Antibody Fv variants against immunity protein 22

The target is immunity protein 22 of a polymorphic toxin system from Gammaproteobacteria, or possibly one domain of it.

Target sequence: MNEQKTIPRSVWYGLDGKSYDSIAQELNSEDPLSRKWAAIYAIYKYKFLTNDPFRYYDFINNSKNSRYAIIIFSVPIETLETSDGIDDRDINIENFEELNSEEEINSFLKNNQVNPELFTAPWRCDYPL

Starting Fv, with each chain numbered sequentially: VH: QVQLVQSGAEVKKPGSSVKVSCKASGGSIISASIHWVRQAPGQGLEWIGRIIPVFGITNYNQKFKGRATITADKSTSTAYMELSSLRSEDTAVYYCARTKYASSGYLAYWGQGTLVTVSS VL: QIQLTQSPSSLSASVGDRVTITCSASSSVEPMYWYQQKPGKAPKAWIYYTDRLQSGVPSRFSGSGSGTDYTLTISSLQPEDFATYYCQQFRGDTFTFGGGTKVEIK

Structure prediction before any mutation:
Amino acid sequence: MNEQKTIPRSVWYGLDGKSYDSIAQELNSEDPLSRKWAAIYAIYKYKFLTNDPFRYYDFINNSKNSRYAIIIFSVPIETLETSDGIDDRDINIENFEELNSEEEINSFLKNNQVNPELFTAPWRCDYPL
Amino acid sequence: QVQLVQSGAEVKKPGSSVKVSCKASGGSIISASIHWVRQAPGQGLEWIGRIIPVFGITNYNQKFKGRATITADKSTSTAYMELSSLRSEDTAVYYCARTKYASSGYLAYWGQGTLVTVSS
Amino acid sequence: QIQLTQSPSSLSASVGDRVTITCSASSSVEPMYWYQQKPGKAPKAWIYYTDRLQSGVPSRFSGSGSGTDYTLTISSLQPEDFATYYCQQFRGDTFTFGGGTKVEIK
């Protein structure tokens, strides 16, 4: 019997329920001047209003026809320390996929060697978005 | 730089309501949360609640649920906190504070404070 | 509801002393945040993500801890460090502040 690593049930049900719009983990960055994260977004919870003066990040907007989006990205440490927040120009996308099920998410995580057991609420991994 | 400027001091009678404003200016804001924190004279900091304006999500300290209402006007980048059924123990300086990111618990930016005095 | 207990509530120390302030949580939290407040002024962000100094904070300040027990340390107290320090935690939809620690210089 093969045992597959999965996202912790409380974290997944937080995402696929009422508690979180996203979950994340920090990853090791090959570039010592950047920090890196993987994040999963429950896109199906988002409202895509035409005249909203606030806008989502581009990767979220580009996912509006999917239930989930997953992104692996880095941000320069200097930007994290000096800016008032992160905009689209600061997000260095390393991988991105629109997905419709936990099974598809698990396949993406396996293919990118991301440990699903390390996902947490965003504030527990100093997530910058 | 993000700056938070609050409305001026108010004197209120018990049983009335107060509405404090907090205007954010400067910088580019993608997503953040706006928090309200009060401090009674000689006392510590007490969290009232927050709003995430992009999503219209609010959360309140249970102590203030039913009396506090936090709203935002996204077109003017202004948040509001209304506290109803005022009592003398609501006399405090009311601060707004903003996180750097929507998902953050770090109150990176603070307004100057608004003194609300509740007396007969 | 998570409670944060700061100790001591106040202290007096001499310039040059090492000062340690503790913040204990009623259940596991992470990370911890710290704020400095001088009399008559709004709080200032001081330490984020448990141990990261806000820009402009002197290197004599440090933060540490995990789980339920956190500290803010001033390695060599200076006169300008007179203030009240607050710890704060965030758990999704609620924020909690500690009761504060007032630091006085002898």

Every structure and binding outcome here is a computed prediction, and none comes from an experiment.

The first candidate, light R91E, is predicted to bind far more strongly than the starting Fv. In CDR-L3, light Arg91 holds a positive charge close to target Arg124, whereas glutamate forms a salt bridge with it. Turning repulsion into attraction probably explains the gain, and heavy Ser103 also acquires a backbone-to-backbone hydrogen bond with target Leu129. This candidate becomes the template, the best design so far, on which new substitutions are made and judged.

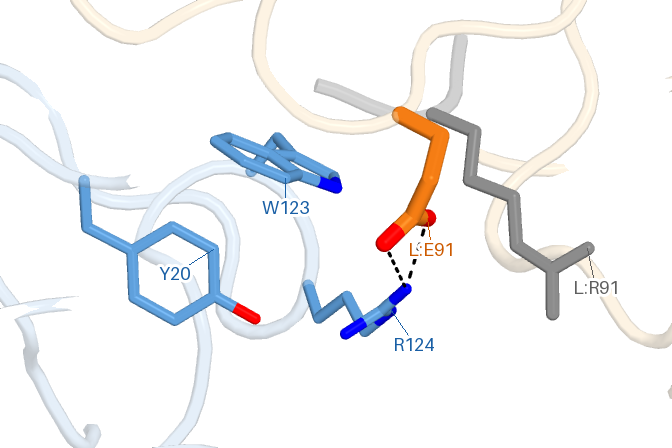
Light R91E beside target Tyr20, Trp123 and Arg124, with the old side chain gray, the new one orange and target residues blue. Here and below, any dashes link polar atoms that lie close in one sampled model; the discussion ignores those that don't recur across predictions.

Heavy A102W + Y109N, both in CDR-H3, is expected to reduce affinity sharply. In the template, heavy Ala102 just grazes target Leu129, while heavy Tyr109 lies against target Asp84 and hydrogen-bonds to it. The candidate cannot be placed reliably on the target, so its contacts are unknown. Tryptophan may be too bulky, or asparagine too short to reach the aspartate.

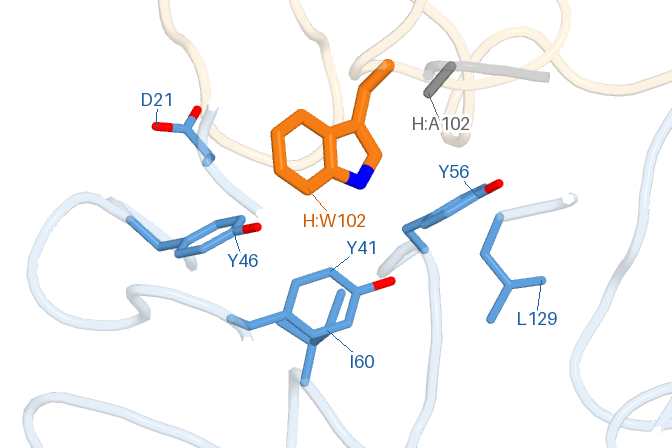
Heavy A102W with target Asp21, Tyr41, Tyr46, Tyr56, Ile60 and Leu129.

Combining heavy Y101H + light E91P is predicted to weaken binding greatly. Heavy Tyr101 in CDR-H3 covers target Gly85, Ile86 and Pro128. The smaller histidine keeps only the proline, though it adds a hydrogen bond to the backbone of target Tyr127. Light Pro91 gives up the salt bridge and merely brushes target Trp123. Hydrogen bonds from heavy Val2, Lys100 and Ser103 to target Asp84, Leu80 and Tyr127, respectively, also disappear. Either substitution could be responsible.

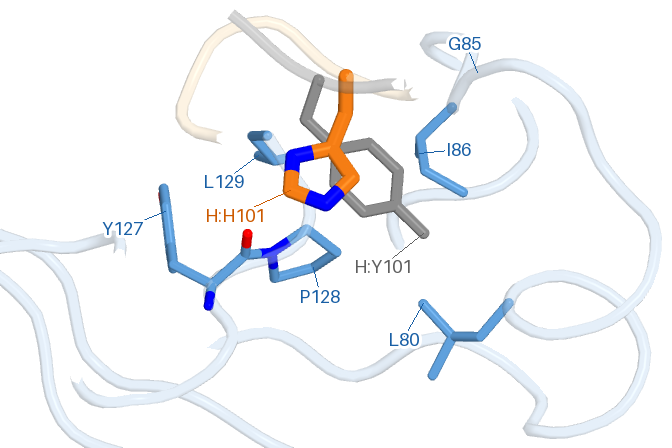
Heavy Y101H with target Leu80, Gly85, Ile86, Tyr127, Pro128 and Leu129.

With light R52Y + G92Y, a large drop in affinity is expected. Light Arg52 in CDR-L2 sits near the like charge of target Arg35, but it also forms a salt bridge with target Asp126, and the tyrosine replacing it finds no lasting contact. In CDR-L3, light Gly92 skims target Trp123, while light Tyr92 rests on target Ser19. The salt bridge between heavy Lys74 and target Asp52 is lost too. The missing charge pairs plausibly outweigh the new packing.

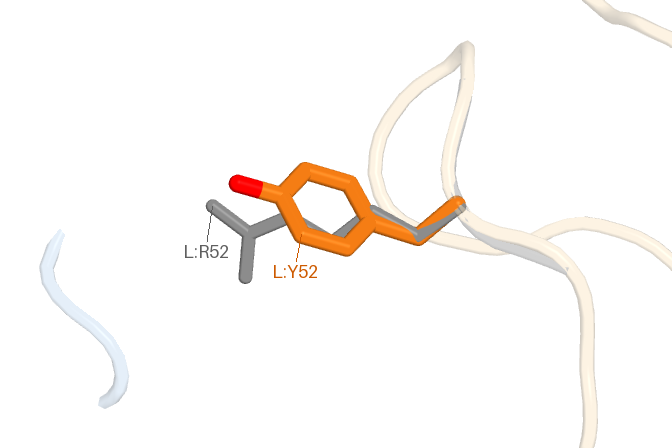
Light R52Y, with the old binder laid onto the new pose and no target residue near enough to draw.

Heavy S103F + light E91W is predicted to weaken binding severely. Heavy Ser103 in CDR-H3 fits against target Pro122 and hydrogen-bonds to the backbone of target Tyr127 and Leu129. Phenylalanine has no hydroxyl for such bonds, and tryptophan lacks the charge that pairs with target Arg124. No dependable pose emerges, so these explanations rest on chemistry alone. The template still carries only light R91E.

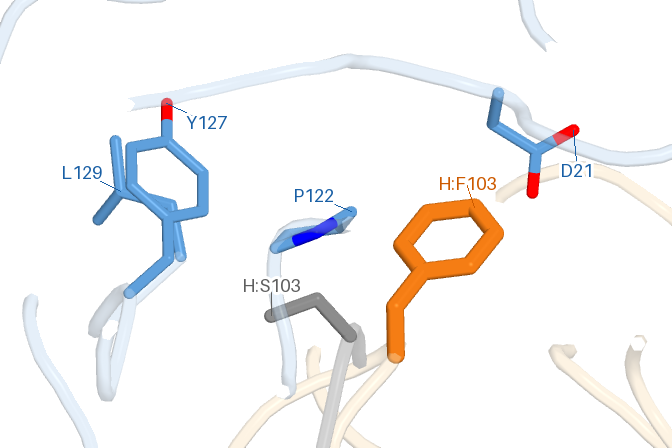
Heavy S103F laid onto the earlier design's pose, with target Asp21, Pro122, Tyr127 and Leu129.

In CDR-H2, heavy V54A + F55L is expected to enhance affinity. Heavy Val54 touches target Arg55 and Tyr56, and alanine retains the tyrosine contact. Heavy Leu55 lies against target Tyr46 and Tyr56 as phenylalanine does, while heavy Ile57 newly reaches target Asp21. Smaller nonpolar side chains may let the loop settle more comfortably on this aromatic patch, though their separate contributions are unknown. Both substitutions enter the template.

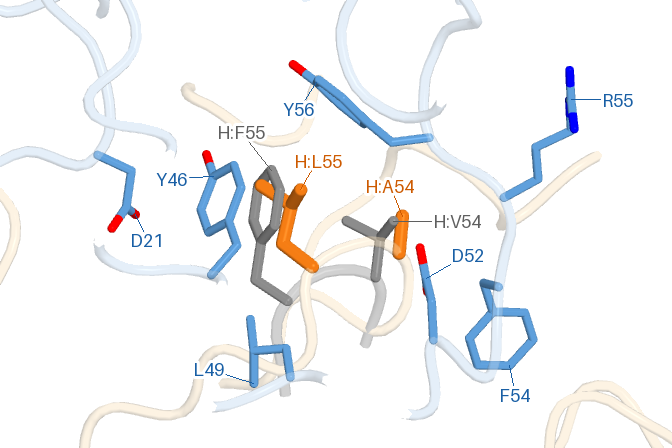
Heavy V54A + F55L with target residues including Asp21, Tyr46, Arg55 and Tyr56.

Heavy S31T + light F90Y leaves predicted binding about the same. Heavy Ser31 in CDR-H1 contacts target Tyr57, and threonine extends that contact to target Tyr56. At light 90 in CDR-L3, either aromatic residue rests on target Trp123 and makes a backbone hydrogen bond to it. The added methyl and hydroxyl appear to offer little together, and neither is kept.

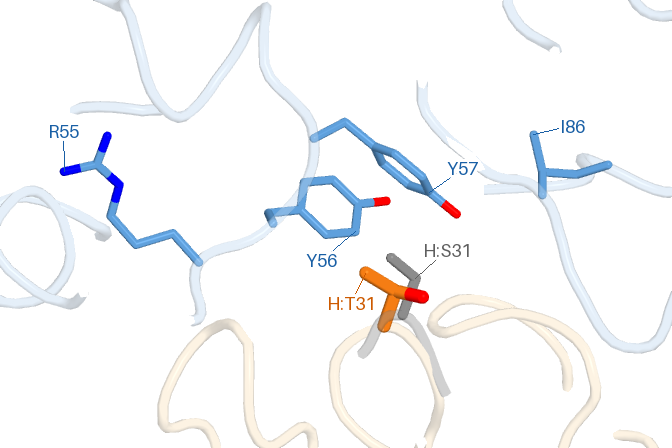
Heavy S31T with target Arg55, Tyr56, Tyr57 and Ile86.

For heavy I52Q + light E91W, the prediction is weaker binding. Heavy 52 in CDR-H2 stays marginal, with isoleucine grazing target Asp21 and glutamine grazing target Asp21 and Tyr56. Light Trp91 leans on target Arg124 in place of the salt bridge, and light Glu30 pairs with that arginine instead. This arrangement seems an incomplete replacement for light Glu91, although the glutamine may also carry a cost. The template stands.

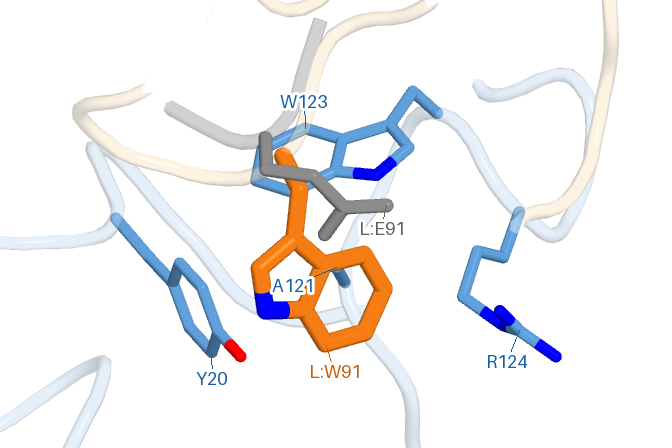
Light E91W with target Tyr20, Ala121, Trp123 and Arg124.

Light F90I is expected to leave affinity essentially unchanged. Isoleucine still sits against target Trp123, although the backbone hydrogen bond is absent in this model. The position apparently accepts a nonpolar side chain without a ring. The template keeps phenylalanine.

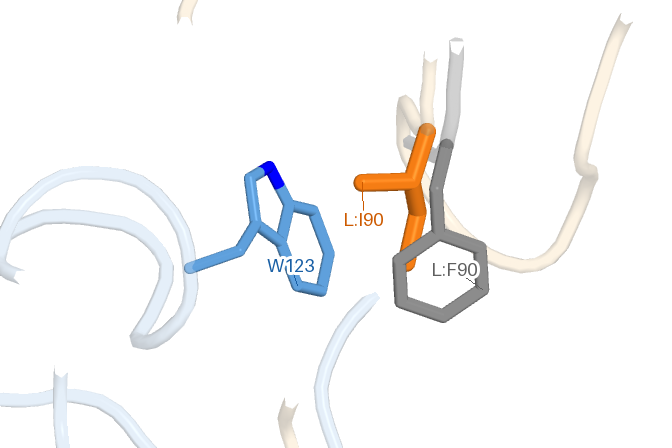
Light F90I beside target Trp123.

Light F90I + D93N is predicted to strengthen binding. Light Asp93 in CDR-L3 hardly reaches target Ser19, whereas asparagine hydrogen-bonds to the backbone of target Lys18 and Ser19, and its own backbone bonds to the latter. Light Ile90 keeps both the packing and the backbone hydrogen bond at target Trp123. Elsewhere, heavy Arg50 gains a salt bridge with target Asp21, heavy Ile57 meets target Tyr46, and light Glu91 hydrogen-bonds to target Tyr20.

Since light F90I alone changes little, light D93N probably supplies the benefit. Its amide can donate hydrogen bonds to backbone carbonyls, which a charged aspartate cannot. Both substitutions join the template.

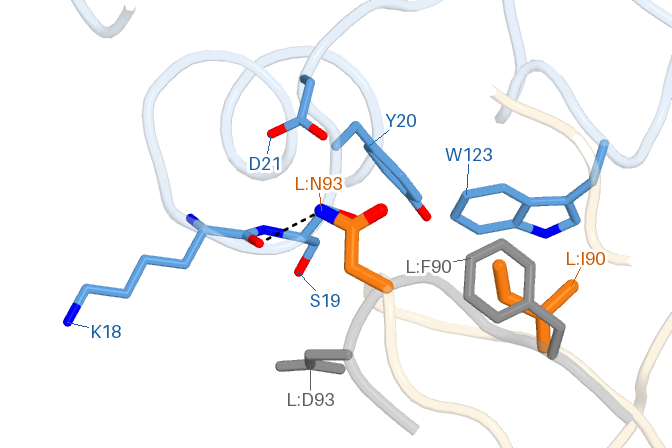
Light F90I + D93N with target Lys18, Ser19, Tyr20, Asp21 and Trp123.

Light E91R is expected to reduce affinity. The salt bridge with target Arg124 and the hydrogen bond to target Tyr20 both vanish, leaving the restored arginine in faint contact with target Trp123. As a lone substitution, it supports a preference for glutamate here even with the neighboring residues changed, and the template retains light Glu91.

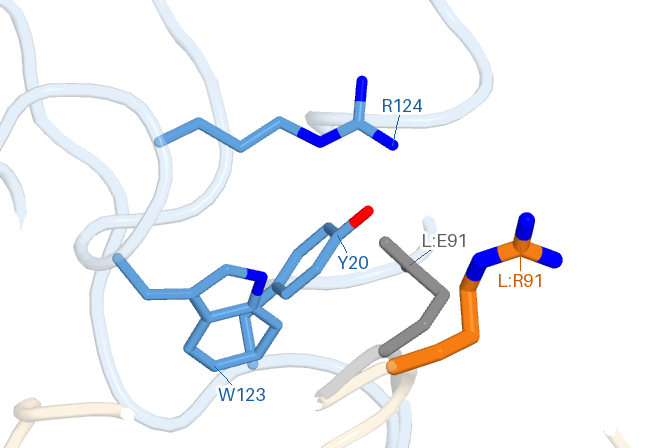
Light E91R with target Tyr20, Trp123 and Arg124.

Heavy I29Y makes no appreciable difference to predicted binding. Neither isoleucine nor tyrosine at this CDR-H1 position engages the target consistently, which probably explains the tolerance. The substitution is not carried forward.

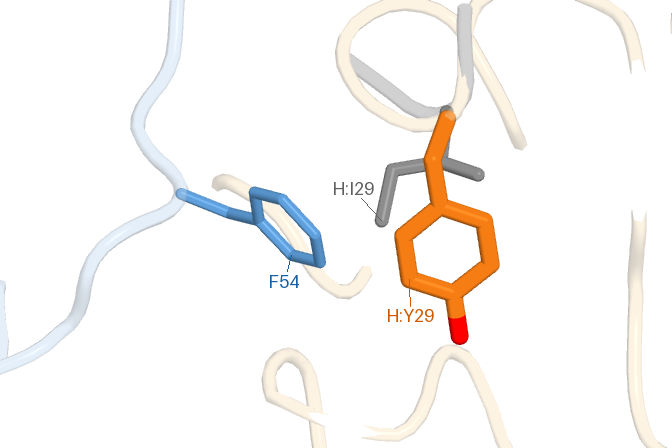
Heavy I29Y with target Phe54.

Heavy G105E + light E91Y is predicted to weaken binding by a wide margin. Heavy Gly105 in CDR-H3 scarcely meets target Trp123, while glutamate presses against it. Light Tyr91 loses the bonds to target Tyr20 and Arg124 and finds no stable partner. Light Glu30 gains a backbone hydrogen bond to target Arg124, but those from light Ile90 to target Trp123 and between the backbones of light Asn93 and target Ser19 are lost. A loosened CDR-L3 and a charge crowded against tryptophan may both contribute. Neither substitution is kept.

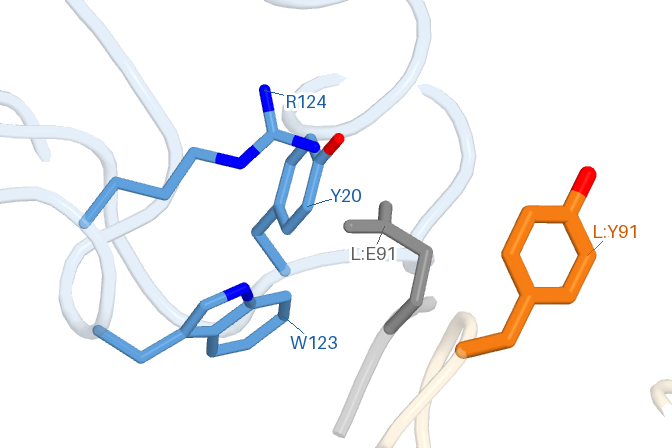
Light E91Y with target Tyr20, Trp123 and Arg124.

With heavy S31G + K100G, affinity is expected to fall steeply. Heavy 31 only exchanges glancing contacts, from target Tyr57 and Ile86 to target Tyr56. Heavy Lys100 in CDR-H3 lies along target Asp84 and hydrogen-bonds to the backbone of target Leu80 and Ser83, all of which glycine gives up. Heavy Tyr101 shifts from target Ile86 and Pro128 to target Asp84, and heavy Ser103 leaves target Pro122. Losing the lysine is the likelier cause, though it is not tested alone and either glycine could loosen its loop. The template is unchanged.

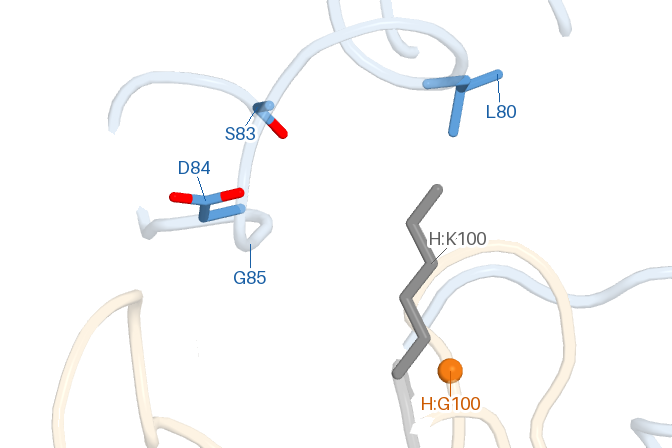
Heavy K100G with target Leu80, Ser83, Asp84 and Gly85.

The best design overall carries heavy V54A + F55L and light F90I + R91E + D93N. It is predicted to bind far more strongly than the starting Fv, and its interface is modelled with confidence.

Final sequence: VH: QVQLVQSGAEVKKPGSSVKVSCKASGGSIISASIHWVRQAPGQGLEWIGRIIPALGITNYNQKFKGRATITADKSTSTAYMELSSLRSEDTAVYYCARTKYASSGYLAYWGQGTLVTVSS VL: QIQLTQSPSSLSASVGDRVTITCSASSSVEPMYWYQQKPGKAPKAWIYYTDRLQSGVPSRFSGSGSGTDYTLTISSLQPEDFATYYCQQIEGNTFTFGGGTKVEIK

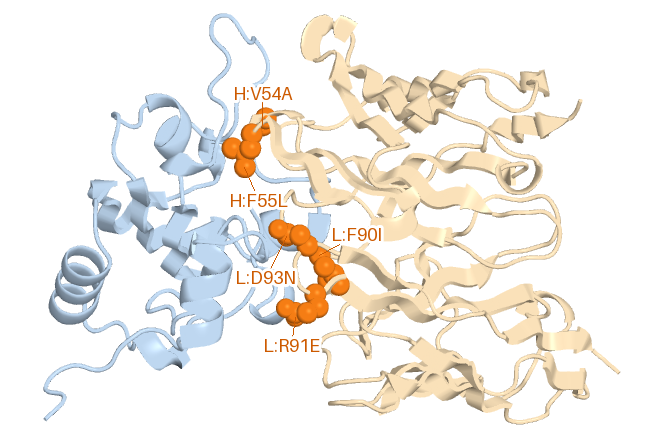
The whole final complex, with the target pale blue, the binder pale orange and side chains that differ from the start as orange spheres.

Against this target, the predictions most clearly favor glutamate at light 91, facing target Arg124 and Tyr20. Nearby, they favor asparagine at light 93 for the backbone of target Lys18 and Ser19, and accept isoleucine, phenylalanine or tyrosine at light 90 against target Trp123. At heavy 54 and 55, they prefer the compact nonpolar pair of alanine and leucine over target Tyr46 and Tyr56.

The favored designs also preserve CDR-H3, where heavy Lys100 and Ser103 hydrogen-bond to the target's backbone, heavy Tyr101 supplies a broad ring, and heavy Tyr109 engages target Asp84. Salt bridges from heavy Arg50, heavy Lys74 and light Arg52 to target Asp21, Asp52 and Asp126, respectively, round out the interface. Support for these positions comes only from modelled contacts and paired substitutions. The predictions argue against arginine at light 91 and, less directly, against uncharged residues there, added bulk at heavy 102, 103 or 105, and shorter side chains at heavy 100, 101 or 109.